# Reshaping a minibinder against an Asgard DUF35 protein

A leucine sat on one strand of the target, a DUF35 domain-containing protein from the Asgard group, in a hydrophobic patch bordered by loops rich in proline and aromatic residues. The starting minibinder laid two helices across this surface.

The target: MSGDFMKESASRCSECDRTVYPPRAFCPYCGPAIDAVYEVELGSEGVILSYTVSQMPPDGFEPPLVLSLVETSSGASILCHGEESVIDSLEIGLSVRIHKGEDGLFHFTLK

The starting binder: QNNYVYTFKKAIERLFELDANPDDPNSEREAEFIEFIILRLIQQMPDEDYIPAYRLVKKELETASKRYREYGGKIIKSILKNASPSVRKKILKL

Predicted structure:
Amino acid sequence: MSGDFMKESASRCSECDRTVYPPRAFCPYCGPAIDAVYEVELGSEGVILSYTVSQMPPDGFEPPLVLSLVETSSGASILCHGEESVIDSLEIGLSVRIHKGEDGLFHFTLK
Amino acid sequence: QNNYVYTFKKAIERLFELDANPDDPNSEREAEFIEFIILRLIQQMPDEDYIPAYRLVKKELETASKRYREYGGKIIKSILKNASPSVRKKILKL
Repeated sequence: MSGDFMKESASRCSECDRTVYPPRAFCPYCGPAIDAVYEVELGSEGVILSYTVSQMPPDGFEPPLVLSLVETSSGASILCHGEESVIDSLEIGLSVRIHKGEDGLFHFTLK
Repeated sequence: QNNYVYTFKKAIERLFELDANPDDPNSEREAEFIEFIILRLIQQMPDEDYIPAYRLVKKELETASKRYREYGGKIIKSILKNASPSVRKKILKL
């Protein structure tokens, strides 16, 4: 119900075309002297860049911990959590949906 | 394919992007998770990708904080551990 509360923004640099999350006042790649950063939507879809599944996660997480670095449709790279049910489908390049959960963490699901 | 090098590049860039926000209390947890992902990528890489991967890490270390140089050190150790002896020797001369 409330998964769409959090329309997330990112910032994009018109000099290097990189997108970063959370939005920044300047491009961390080009530096603060360039006034070329503008706000974009982060995106609700992306592709898996890499992933890992841990059976020995840090305190506060239940195994298996499913983690993925996801490149959003706007070009930002963000860390996303996945459910155990997606493990057998995981591969680099997989298209996924992204949302920010009530826990404040990004999650991905299968399309 | 170059999917591993591209993916490694994006992961390394994200890791050191967190170095730019030293006051964010969540940066350390995210950095640990991204390191987890990076170490997995290294275990899957073909031998020809280790020199490009090494160069990407070294570039970021040029401007890294002391804390993030520790992440870089662990990543380089993993590359050296997984690389063939001949590639390892080449890396050690770079």

That leucine, target Leu79, lay under the binder's second helix, while the first helix ran past target Leu49, Arg18 and Tyr29. Each mutant was built from the best design so far, the current lead, and compared with it. Nothing was tested at the bench, so all structures and binding effects here are computed predictions.

## R14E

The predicted verdict on R14E was reduced binding. In the binder's first helix, Arg14 had hydrogen-bonded to the backbone of target Tyr21 and leaned on Leu69. Glutamate is shorter and cannot donate that bond, a plausible reason for the loss, although the mutant could not be placed reliably. The starting design stayed.

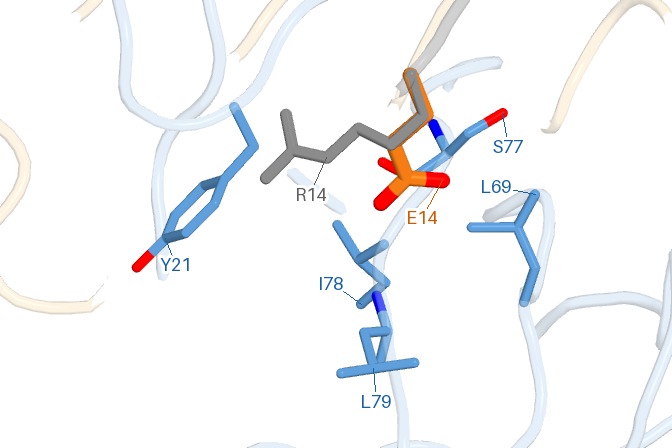
R14E laid onto the earlier pose, with the old side chain gray, the new one orange, and target residues including Tyr21 and Leu69 blue. In every panel, a dashed line is a polar contact in that particular model; the description keeps to bonds found in a majority of the models.

## T7A

With T7A, the binder ranked far above the current lead in predicted binding. Thr7, in the first helix, had rested against target Leu49 and Ser50. Alanine kept only Leu49, but neighboring binder Tyr6 settled against target Leu49 and Glu71. Trimming a branched side chain may have let the helix sit more snugly. This mutant became the lead.

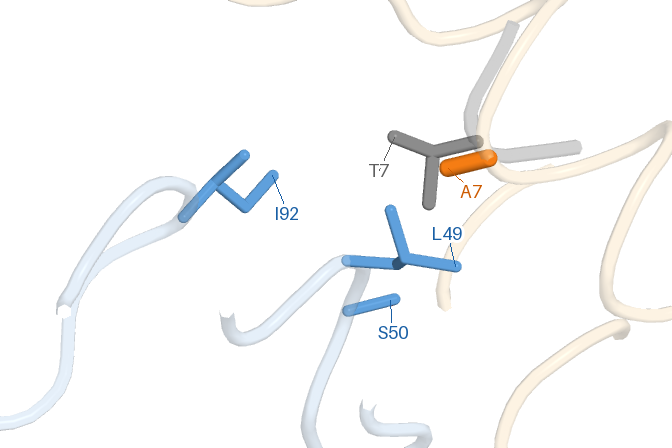
T7A beside target Leu49, Ser50 and Ile92.

## N21M

Carrying N21M, the binder was about level with the current lead in modelled binding. Its loop residue Asn21 had grazed target Arg24, whereas methionine lay against Pro22. That gain may have been offset along the first helix, where binder Ala7, for one, lost target Leu49. The swap was left behind.

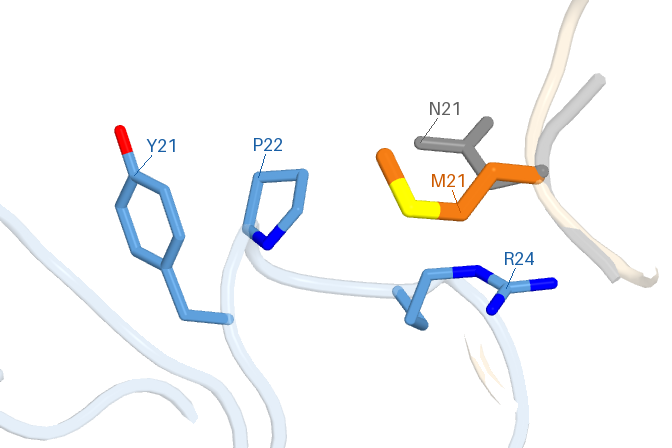
N21M near target Tyr21, Pro22 and Arg24.

## A11S/E13K/E32D

Relative to the current lead, A11S/E13K/E32D made the predicted interaction far weaker. In the first helix, Ser11 gained a hydrogen bond to target Ser50, but Lys13 gave up glutamate's salt bridge to target Arg18 and most of its hold on Tyr29. In the second, Asp32 lost a faint touch on target Pro58. The charge reversal was the natural suspect, though this mutant alone could not establish that. All three were dropped.

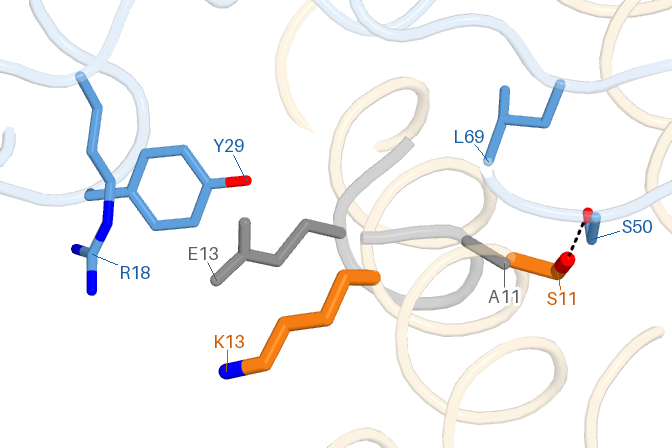
E13K and A11S with target Arg18, Tyr29, Ser50 and Leu69.

## R29F

R29F appeared to impair computed binding and was discarded. Both arginine and phenylalanine reached from the second helix to target Phe61, so the aromatic ring found no new partner. Elsewhere, binder Glu17 lost a backbone hydrogen bond with target Arg24, but the local contacts did not explain the decline.

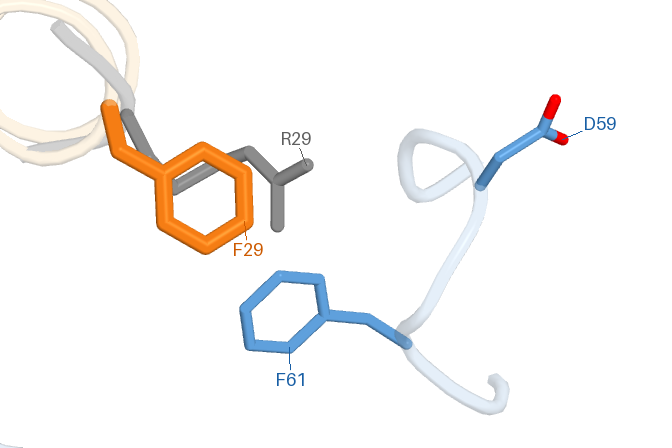
R29F next to target Asp59 and Phe61.

## N26E/F36I

Here N26E/F36I lowered predicted binding, and the lead stood. Both swaps were in the second helix, where position 26 had no stable partner before or after. Binder Phe36 had skimmed target Thr52, Pro58 and Leu67, while isoleucine brushed only Thr52. Shorter reach may have mattered, but neither swap was tested alone.

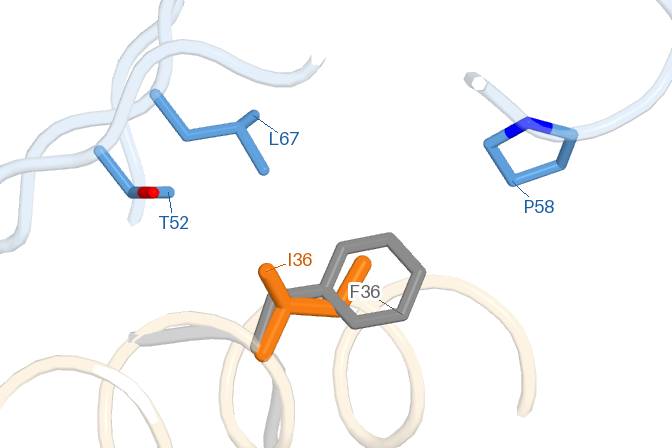
F36I with target Thr52, Pro58 and Leu67.

## E13K

For E13K by itself, the computed verdict was greatly reduced binding. Binder Glu13 had paired with target Arg18 and held Tyr29 through packing and a backbone hydrogen bond. The mutant had no trustworthy pose, but lysine would presumably have set one positive charge against another. The swap was rejected, and it could account for the earlier triple mutant's decline.

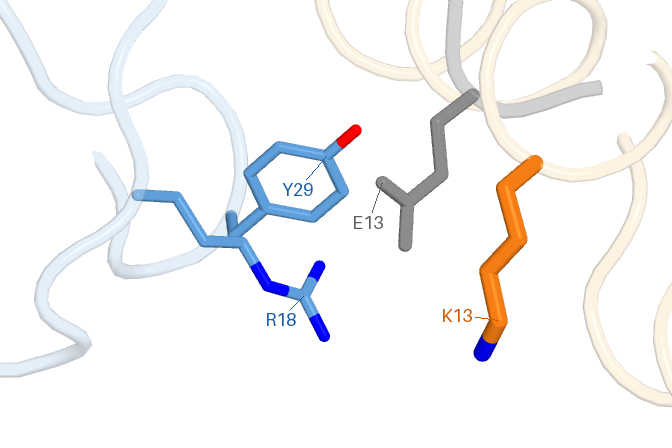
E13K beside target Arg18 and Tyr29.

## N26E/F33L

With N26E/F33L, the binder was predicted to rank below the current lead. Binder position 26 again found no steady partner. Phe33, in the second helix, had spread across target Pro58, Phe61, Leu65, Leu67, Leu79 and His81, of which leucine retained Phe61, Leu67 and Leu79. Binder Arg14 also came near the like charge of target Arg24. Either change may have hurt, and the pair was set aside.

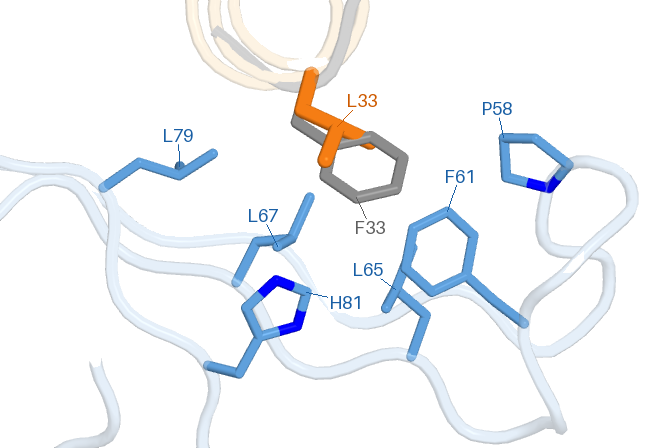
F33L among target Pro58, Phe61, Leu65, Leu67, Leu79 and His81.

## E30D/R40K

Carrying E30D/R40K, the binder fell far behind the current lead in expected binding and was dropped. Both second-helix swaps preserved charge and partner, with Asp30 still on target Leu79 and Lys40 on target Thr52. Binder Glu13 lost its backbone hydrogen bond to target Tyr29, but the contacts offered little to explain so large a fall.

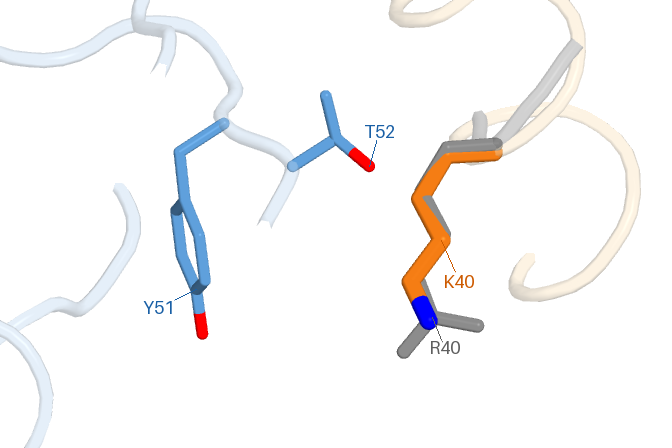
R40K near target Tyr51 and Thr52.

## F33M

Compared with the current lead, F33M weakened the modelled interaction and was not kept. Methionine covered much of the same hydrophobic patch but let go of target Pro58 and Leu65, and binder Arg14 again approached target Arg24. In this background, a flexible chain seemed a poor substitute for the broad ring.

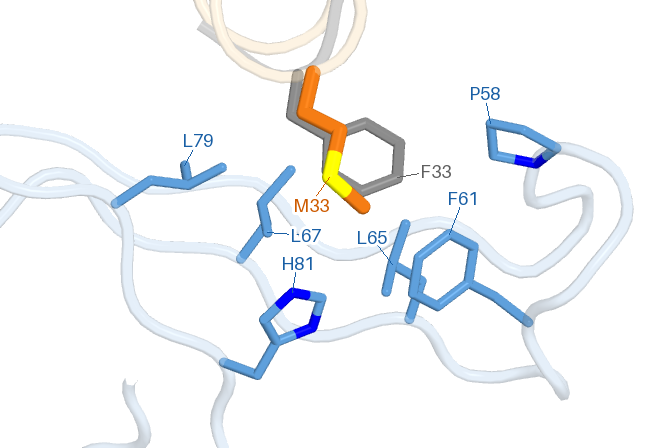
F33M with target Pro58, Phe61, Leu65, Leu67, Leu79 and His81.

## E30P/L41M

E30P/L41M appeared to impair predicted binding severely. In the second helix, Met41 kept leucine's contact with target Ser50, while Pro30 scarcely reached target Leu79. Binder Glu13 and Glu17 both loosened their hold on target Tyr29. Proline lacks the amide hydrogen that a helix relies on and may have distorted this one, though its effect was not isolated. Neither swap survived.

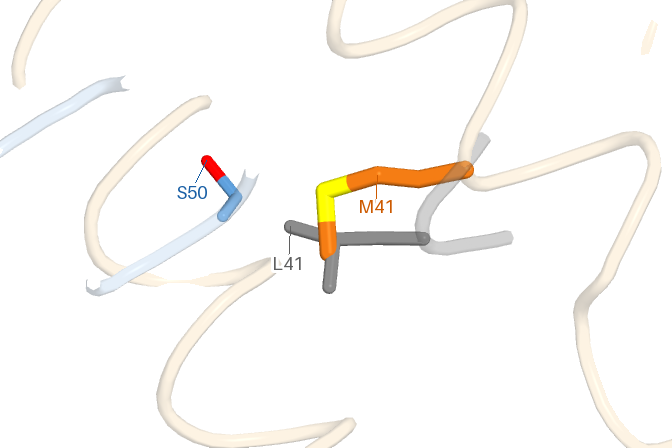
L41M beside target Ser50.

## R14K/F33L

Here R14K/F33L raised computed binding, giving a new lead. Binder Lys14 preserved arginine's hydrogen bond to the backbone of target Tyr21 and added one to that of Ser77. Leu33 again covered less than phenylalanine, but binder Ala20 met target Pro28, and binder Phe36 closed in on target Thr52.

F33L had lost ground when paired with N26E, so its company evidently mattered. Lysine's compact charged tip may have suited the target's backbone carbonyls, although R14K was never tried alone.

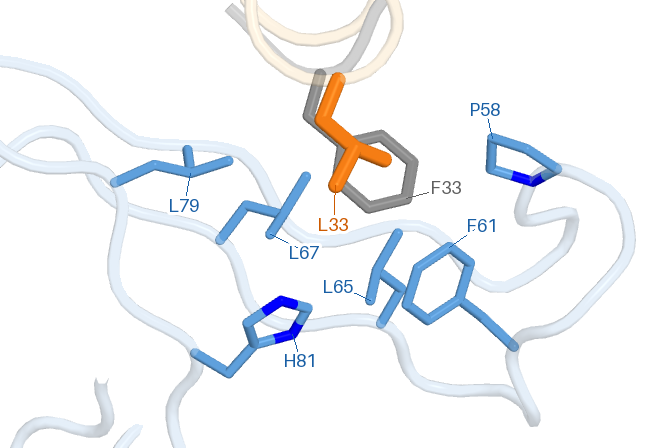
F33L against target Pro58, Phe61, Leu65, Leu67, Leu79 and His81.

## I37L

The predicted verdict on I37L was improved binding, and it was carried forward. In the second helix, Ile37 had touched target Thr52 and Leu67, whereas leucine lay along Tyr51 and Thr52. Binder Ile34 also gained contact with target Leu79. Moving the side chain's branch away from the backbone may have fitted this strand better, and leucine is generally more comfortable in a helix.

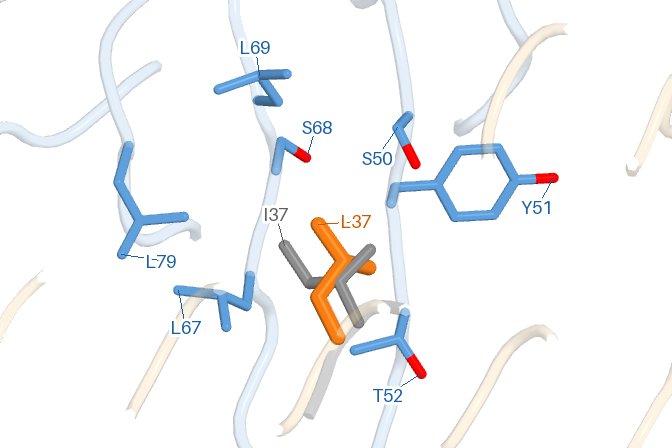
I37L near target Ser50, Tyr51, Thr52 and Leu67.

## S27A

With S27A, the binder ranked alongside the current lead in predicted binding. Neither residue at this second-helix position engaged the target steadily, which fitted the neutral result. Binder Leu37 picked up target Ser50 to no evident benefit, and Ser27 stayed.

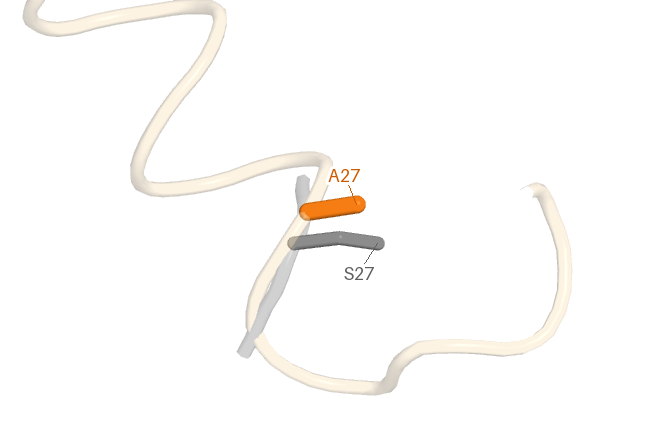
S27A, with no target residue close enough to draw.

## N26E/E30Q/I34A

Carrying N26E/E30Q/I34A, the binder improved on the current lead in modelled binding and replaced it. All three swaps lay in the second helix. Position 26, previously idle, now hydrogen-bonded to target Tyr21 and nestled against it and Pro22. Gln30 stayed on target Leu79 and added a hydrogen bond to its backbone, while Ala34 largely withdrew from that leucine.

Glutamine can donate a hydrogen bond where glutamate cannot, and the smaller alanine may have made room. The credit belonged to the set, since none was tested separately.

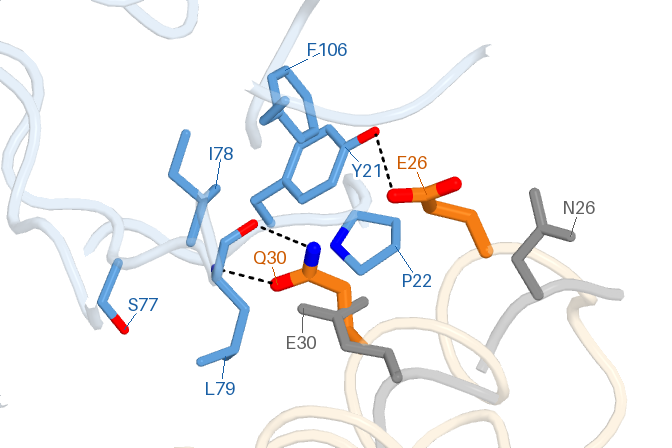
E30Q and N26E with target Tyr21, Pro22 and Leu79.

## F36L

Relative to the current lead, F36L made the predicted interaction neither clearly stronger nor weaker. Binder Phe36 had contacted target Ser54, Pro58 and Leu65. Leucine traded Ser54 for Phe61 and Leu67, apparently an even exchange on a largely hydrophobic surface. Phenylalanine was retained.

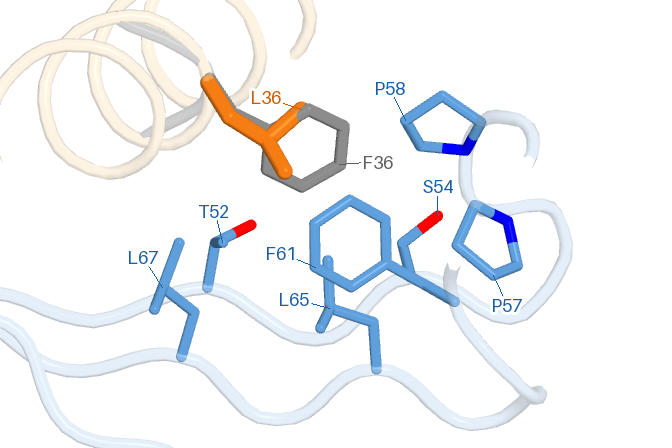
F36L among target Ser54, Pro58, Phe61, Leu65 and Leu67.

## Q30M

Q30M appeared to have little effect on computed binding. Binder Gln30 had both touched and hydrogen-bonded to target Leu79, while methionine reached instead for target Tyr21, Ile78 and Phe106. New nonpolar contact may have compensated for the lost bond. The lead kept glutamine.

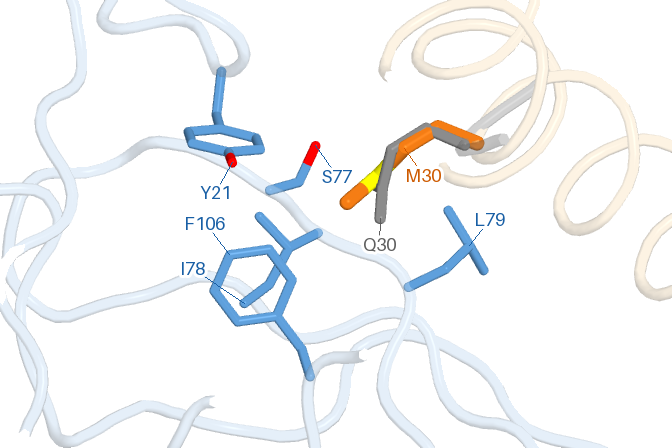
Q30M near target Tyr21, Ile78, Leu79 and Phe106.

## T7A/R14K/N26E/E30Q/F33L/I34A/I37L together

The best design overall carried these seven swaps. It ranked far above the start in predicted binding, with a confidently modelled interface.

Its sequence: QNNYVYAFKKAIEKLFELDANPDDPESERQAELAEFLILRLIQQMPDEDYIPAYRLVKKELETASKRYREYGGKIIKSILKNASPSVRKKILKL

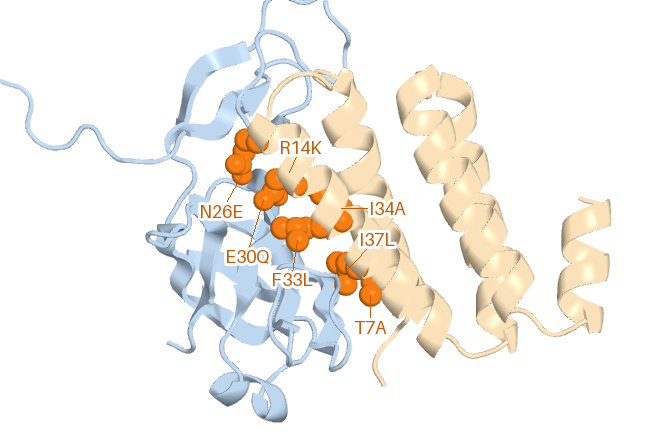
The whole final complex, with the target pale blue, the binder pale orange, and side chains that differ from the start as orange spheres.

## What this target wants from a binder

On the binder's first helix, the predictions favored a small alanine at position 7, close to target Leu49 and Ser50, and a positive hydrogen-bond donor at 14, facing the backbone of target Tyr21 and Ser77. Glutamate was strongly preferred to lysine at 13, although its salt bridge was absent from the final interface. Binder Glu17, never varied, held target Tyr29 in both the starting and final designs.

On the second helix, they favored hydrophobic side chains at 33, 36 and 37 over the target surface around Leu79, Leu65 and Thr52. Leucine beat isoleucine at 37, matched phenylalanine at 36, and succeeded at 33 only alongside Lys14. Binder Glu26, Gln30 and Ala34 helped as a group, and methionine served about as well at 30.

The predictions argued against reversing the charge at binder position 13 or 14, against phenylalanine at 29, and against replacing Phe33 with methionine. Aspartate or proline at 30 also warranted caution, though each came with a second swap. Even the conservative pair E30D/R40K cost a great deal of predicted binding, so similar chemistry was no guarantee of a similar fit.